The binder covers a patch of strands and loops on a DUF3297 family protein from an unclassified Lysobacter. The strands present mostly hydrophobic side chains, and the flanking loops add arginines, acidic residues and accessible backbone.

The target sequence: MTDAMPDRLSNDPRSKFYDEALLDRGIGVRFNGEDRTNIEEYCVSEGWVRVQVGRALDRRGQPMTMKIKGVVEPYLRAPEAE

The starting binder, a 114-residue nanobody: QVQLVETGGGLVQPGGSLRLSCTASGFTSSLLFATWYRQAPGKQRELVAVILLKSDGTNYTDSVRGRFTISRDNTKNMVYLQMNSLKPEDTAVYYCNVDNDGSWGQGTQVTVSS

The predicted pose of the binder on its target:
């Protein structure tokens, strides 16, 4: 399955859904028809994204996140042309 | 163009209450969440509260949990922060934001002092 995106993907290295090689290729996530840049994790089959809802860290050094339901369409970004 | 206007700040005694308001306009896309931040002099701006604009799910930083309540009025594009049991450490300029937009309003000053 060429260029298939996984059903669920996380950018948290401690998650079992972390995939460094895929993330390093550059991914995008379209949520409810709009590209979003602050997605920490998505799940297509369950229909949600987890978003970072600020740039401040909590007292434990972790960013605050919220899960939001909707239509998720992940994709691989095209390489930049030179 | 996104415009954010914060109101409702002021001088209040410890233990007092204030209600902040945020009006957001100029958006061209669906909004997902709104946030309140605060910044005390010489400190970094910190997240205070977040509300999801479709489900009304909320979350708070630990220092305000149980004292502050974020809410909204969909019919007027208004977001609110009810601040109860105010403490001197809550003194800051408070800013609202939507979807972590890069635009900021001027903020509203909250000063808690006897």
């Amino acid at each position: 399955m060429t260029d298939a995106m996984p059903d669920r993907l996380s950018n948290d290295p401690r998650s079992k859904f972390y995939d460094e090689a895929l993330l390093d290729r550059g991914i995008g996530v379209r949520f409810n028809g709009e590209d979003r840049t602050n997605i920490e994790e998505y799940c297509v089959s369950e229909g949600w994204v987890r978003v970072q809802v600020g740039r401040a860290l909590d007292r434990r050094g972790q960013p605050m996140t919220m899960k939001i339901k909707g239509v998720v369409e992940p994709y691989l970004r095209a390489p930049e042309a030179e | 163009q996104v415009q954010l206007v914060e109101t409702g700040g002021g001088l209040v005694q410890p233990g007092g209450s204030l209600r902040l308001s945020c009006t957001a306009s100029g958006f061209t896309s669906s909004l997902l969440f709104a946030t309140w931040y605060r910044q005390a002099p010489g400190k970094q701006r910190e997240l205070v509260a977040v509300i999801l604009l479709k489900s009304d799910g909320t979350n708070y930083t630990d220092s305000v949990r149980g004292r502050f309540t974020i809410s909204r009025d969909n019919t007027k594009n208004m977001v609110y922060l009810q601040m109860n049991s105010l403490k001197p450490e809550d003194t800051a300029v408070y800013y609202c934001n939507v979807d972590n937009d890069g635009s900021w309003g001027q903020g509203t000053q909250v000063t808690v002092s006897s």

Numbering runs sequentially along each chain and follows no antibody scheme. Every effect on binding described here comes from a computed interface score rather than an experiment, and the structures are likewise predictions.

At the start, the nanobody's CDR1 lies against target F31, E34, R36, V51, V53 and I68, while CDR2 covers target V53, M64, M66 and I68. CDR3 reaches target R36 and Q52. Each trial is made on, and compared with, the best design so far, called the baseline.

## Trial 1: S30D

S30D in CDR1 is predicted to be strongly deleterious. Binder S30 hydrogen-bonds through its backbone to target E34 and R36, whereas the aspartate variant has no reliable pose. Placing a carboxylate beside target E34 plausibly causes repulsion. Serine stays.

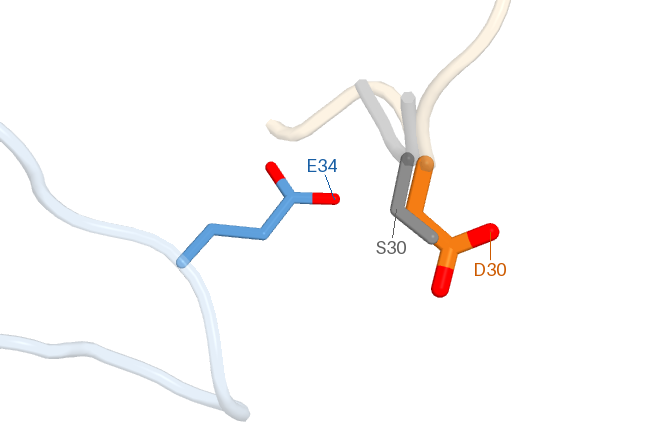
S30D laid onto the earlier design's pose, with the old side chain gray, the new one orange and target E34 blue. These views use one predicted model apiece and draw its polar contacts as dashes; the discussion ignores those that don't recur across predictions.

## Trial 2: S30R, T35N and N100K

Together, S30R and T35N in CDR1 and N100K in CDR3 are expected to reduce affinity sharply. In the baseline, binder S30 bonds to target E34 and R36, binder T35 grazes target V53, and binder N100 bonds to the backbone of target Q52. The variant cannot be placed with confidence. Two long cations may sit poorly between arginine-bearing loops, but no substitution is isolated, and none is kept.

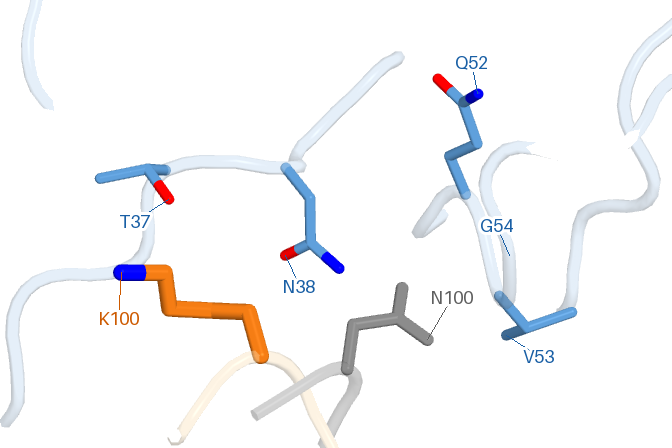
N100K overlaid on the earlier pose, near target N38, Q52, V53 and G54.

## Trial 3: S30G

S30G is predicted to be neutral, so the baseline stands. Glycine keeps the backbone hydrogen bond to target R36 and loses the one to E34, while binder N100 gains a bond to the backbone of target V53. The serine side chain seems dispensable, as suits a position that works through its main chain.

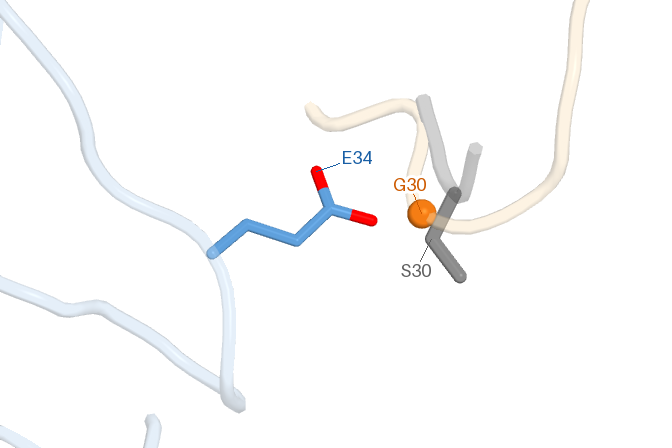
S30G beside target E34.

## Trial 4: D99N

With D99N in CDR3, the nanobody is predicted to bind worse. Binder D99 forms a salt bridge with target R36. Asparagine has nearly the same shape but no charge, and the variant's pose is uncertain. The charge is probably what matters, and D99 is retained.

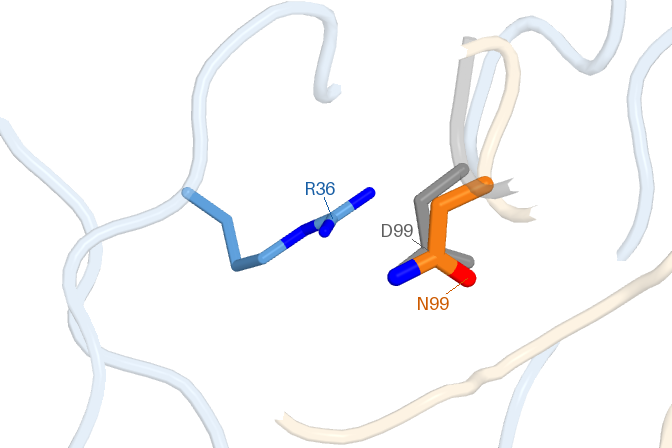
D99N beside target R36.

## Trial 5: S29G, G57Y and D99E

The combination of S29G, G57Y and D99E, one in each CDR, is inferior by the score and is dropped. Binder S29 and G57 only brush target E34 and M66, respectively, and the variant yields no dependable model. Glutamate preserves the charge that pairs with target R36 but may be too long, although either other substitution could be responsible.

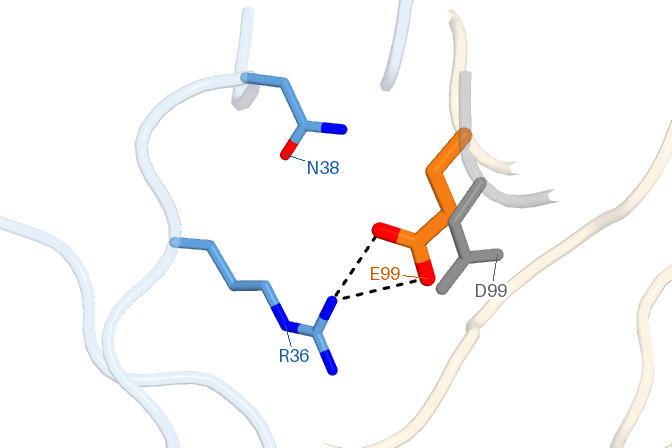
D99E with target R36 and N38.

## Trial 6: S29Q

S29Q in CDR1 is expected to enhance affinity. Where serine hardly reaches target E34, glutamine packs against E34 and R36 and hydrogen-bonds to the backbone of target D35. Its extra length appears to bridge the gap and deliver an amide to the loop. This design becomes the baseline.

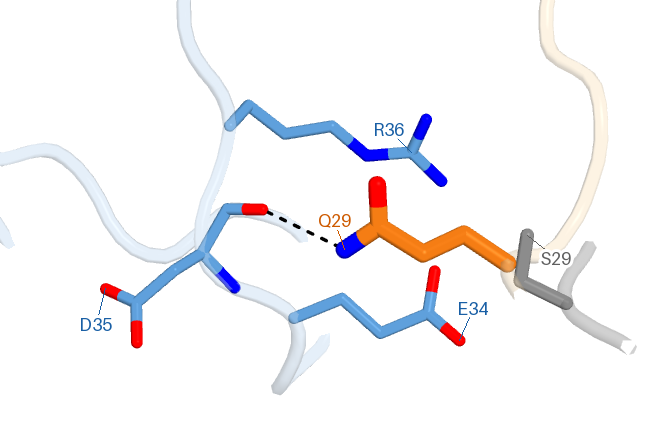
S29Q with target E34, D35 and R36.

## Trial 7: F33I, L52D and N59S

For F33I in CDR1 with L52D and N59S in CDR2, the predicted effect is strongly negative. All three original residues rest on hydrophobic surface: binder F33 on target V51 and V53, L52 on target M66 and I68, and N59 on target M64 and M66. No convincing pose remains. Smaller side chains and a buried carboxylate could both contribute, and the set is discarded.

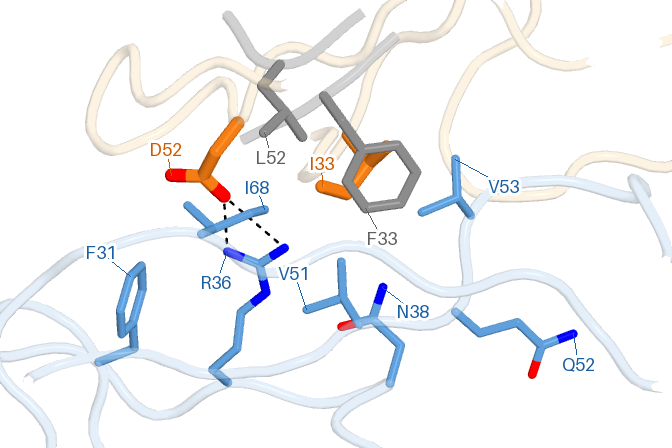
F33I and L52D amid target F31, R36, V51, V53 and I68.

## Trial 8: Q29Y, T58F and D101E

Q29Y, T58F and D101E are predicted to be neutral as a group. Tyrosine only skims target E34 and R36, binder position 58 stays marginal to target M66, and binder E101 loses the backbone bond that D101 makes to target R55.

Elsewhere, binder L47 gains packing against target V53 and A56, and binder N100 bonds to the backbone of target G54. Binder F33 and N59 lose target V53 and M66, respectively. Gains and losses may cancel, and the baseline is unchanged.

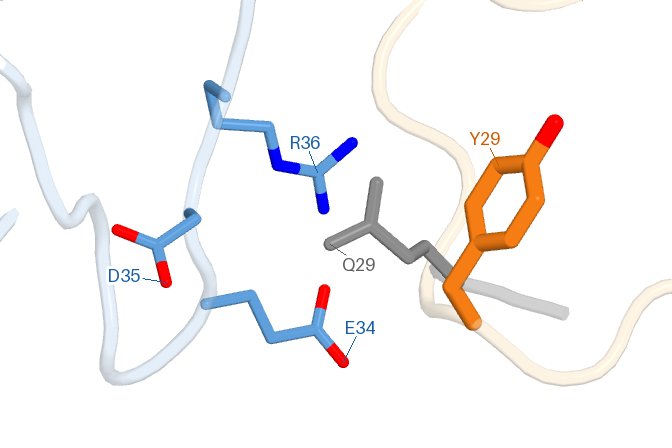
Q29Y with target E34, D35 and R36.

## Trial 9: G102D

The CDR3 substitution G102D leaves predicted binding about the same and is not kept. Glycine makes little contact with target R55, while aspartate forms a salt bridge with it. Binder N100 also gains a bond to the backbone of target G54. The ion pair may repay little more than the cost of removing water from its charges.

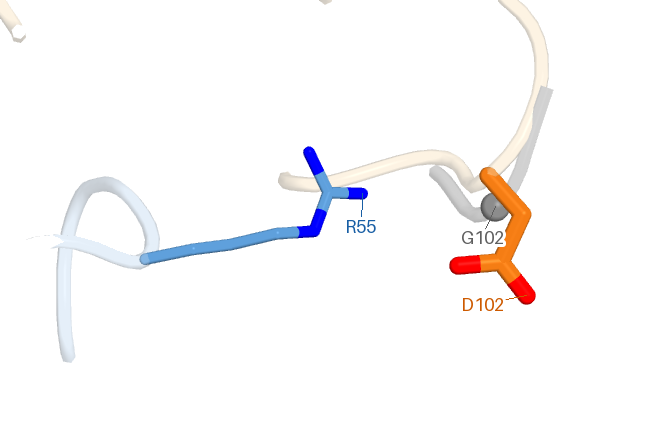
G102D beside target R55.

## Trial 10: L32F, F33Y and L52E

A variant carrying L32F, F33Y and L52E is predicted to bind far worse. Binder L32 normally nestles against target F31, R36 and I68, with binder F33 and L52 covering the adjoining hydrophobic surface. The new side chains cannot be located reliably. Added bulk, a hydroxyl and a charge could each disturb this packing, and all three are left behind.

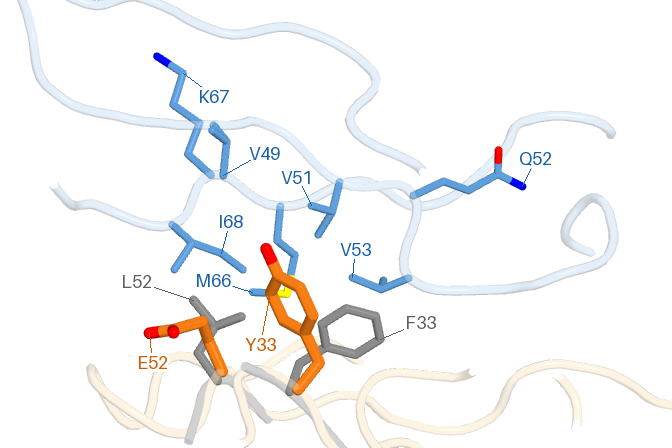
F33Y and L52E overlaid on the earlier pose, near target V51, V53, M66 and I68.

## Trial 11: T35D

On its own, T35D is expected to reduce affinity greatly. Binder T35 has only a glancing contact with target V53, yet the variant has no trustworthy pose. That contact hardly explains so large an effect; more likely, a charge is costly beside the hydrophobic patch or disturbs the nanobody itself. Threonine stays.

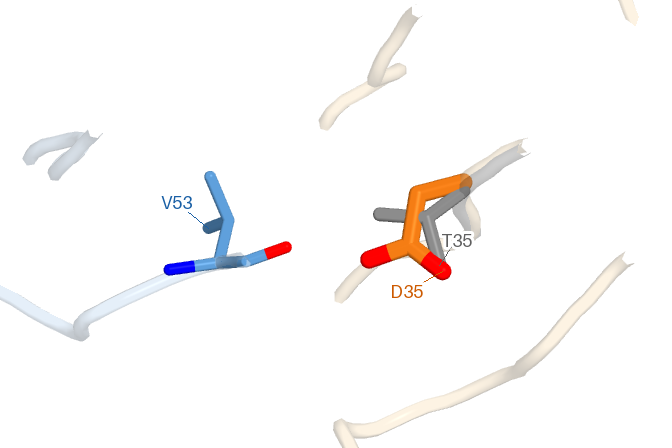
T35D overlaid on the earlier pose, beside target V53.

## Trial 12: Q29W, S30G and N97D

Combining Q29W and S30G with N97D in CDR3 gives a design far inferior by the score. Its placement is unresolved, and it is set aside. Tryptophan removes the amide with which binder Q29 reaches the backbone of target D35, while binder N97 originally just brushes target R55. Because S30G alone is neutral on the earlier baseline, suspicion falls on the other two or on the combination.

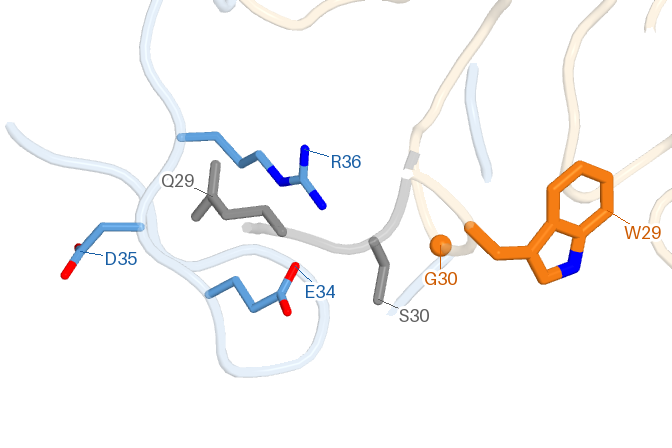
Q29W and S30G overlaid on the earlier pose, with target E34, D35 and R36.

## Trial 13: L52M

L52M is predicted to be highly deleterious. Leucine sits against target M66 and I68, and the methionine variant settles into no clear pose. Since both are hydrophobic, the site may depend on leucine's branched, less flexible shape. L52 is retained.

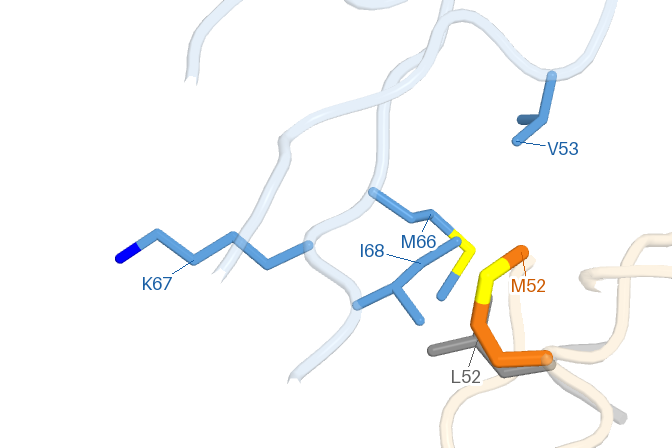
L52M with target V53, M66, K67 and I68.

## Trial 14: D101S

The predicted effect of D101S in CDR3 is positive. The backbone hydrogen bond from binder D101 to target R55 disappears and serine makes no persistent contact, so local contacts do not explain the result. Elsewhere, binder Y37 bonds to the backbone of target V53, binder E46 meets target L57, and the backbone of binder D62 bonds to target D58. The target loop may be settling closer to the framework. S101 joins Q29 in the baseline.

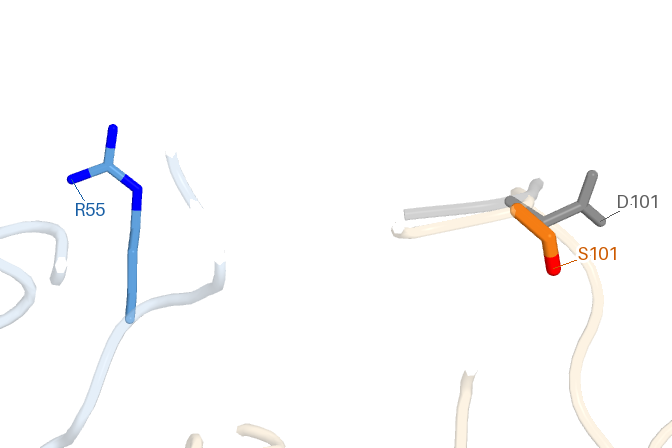
D101S beside target R55.

## Trial 15: V50I

V50I in CDR2 is expected to reduce affinity substantially. Isoleucine touches target V53 and M66 just as valine does, but its neighbours rearrange. Binder F33 leaves target V53 for M66 and I68, and binder Y37 gains a bond to the backbone of target G54. Binder Q29 and E46 lose their packing against target E34 and L57, respectively. One added methylene seems enough to upset a close fit, and valine stays.

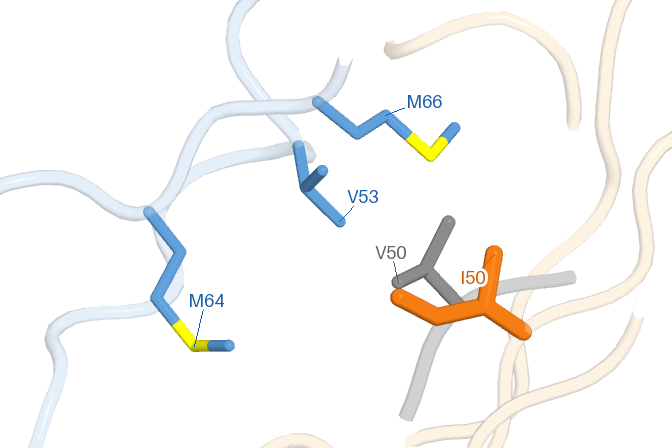
V50I with target V53, M64 and M66.

## Trial 16: L32E

With L32E, the design is predicted to bind much worse. Leucine contacts target F31, R36 and I68, whereas the glutamate variant has no credible pose. Any attraction to the arginine is probably outweighed by forcing a charge against two hydrophobic residues. The baseline keeps L32.

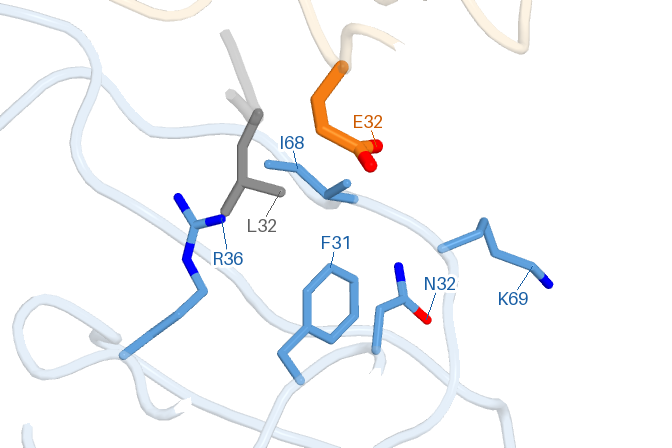
L32E among target F31, N32, R36, I68 and K69.

## Trial 17: K54V, N59L and N100D

K54V and N59L in CDR2, with N100D in CDR3, are predicted to be beneficial. Binder position 54 stays peripheral, trading a faint contact with target N32 for equally faint ones with target F31, I68 and K69. Binder L59 covers target M64 and M66 as asparagine does, with a nonpolar side chain that should suit methionines better.

Binder D100 exchanges a bond to the backbone of target Q52 for one to that of G54, lies against target R55 and bonds to it through its own backbone. Binder Y37, E46 and L47 lose contacts with target V53, L57 and M64, respectively. The credit cannot be divided, and all three substitutions enter the baseline.

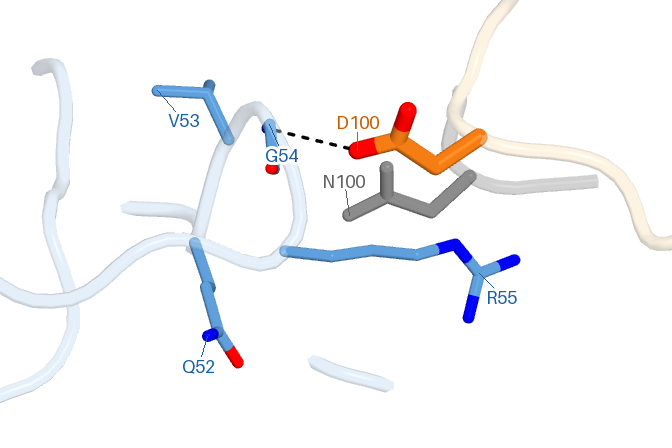
N100D with target Q52, V53, G54 and R55.

## Trial 18: Q29H, L32T and V54A

Q29H, L32T and V54A together have a large negative predicted effect and are not adopted. In the baseline, binder Q29 engages target D35 and R36, binder L32 fills the space by target F31, R36 and I68, and binder V54 makes little contact. The variant's pose is too uncertain to read. Losing leucine is a plausible cause given L32E, but it is not isolated here.

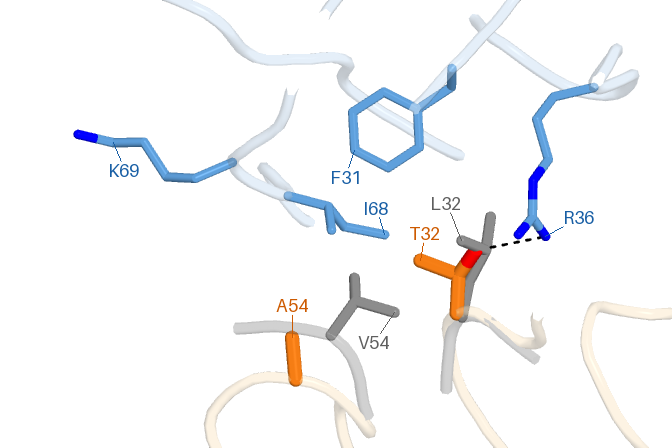
L32T and V54A with target F31, R36, I68 and K69.

## What the target wants

The best design comes from trial 17 and carries S29Q, K54V, N59L, N100D and D101S. It is predicted to bind far better than the start, and its interface is modelled with confidence.

Its sequence: QVQLVETGGGLVQPGGSLRLSCTASGFTQSLLFATWYRQAPGKQRELVAVILLVSDGTLYTDSVRGRFTISRDNTKNMVYLQMNSLKPEDTAVYYCNVDDSGSWGQGTQVTVSS

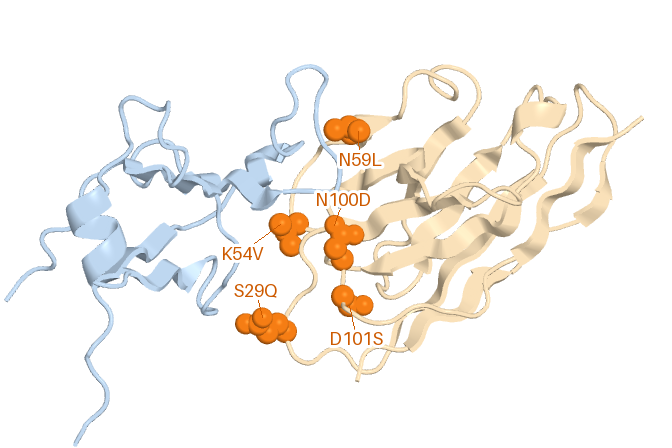
The final complex, with the target pale blue, the binder pale orange and side chains that differ from the start as orange spheres.

The predictions favor a closely fitted hydrophobic centre. Binder L32 covers target F31 and I68, binder F33 covers target V51 and V53, and binder V50, L52 and L59 surround target M66.

Around that centre, they favor polar groups that reach the target's loops. Near target R36, this means glutamine at binder position 29, a small residue at 30 that bonds through its backbone, and aspartate at 99 for the salt bridge. Target G54 is met by binder Y37, L47 and D100, and target R55 by binder D100 and S101, whose backbone bonds to it in the final model. Support for binder V54, L59 and D100 applies only to the set.

The predictions argue against acidic residues at binder positions 30, 32 and 35, against neutralizing D99, and against even conservative central substitutions such as V50I and L52M. An added salt bridge need not help. What they favor is preserving the shape of the hydrophobic centre while refining the residues around its rim.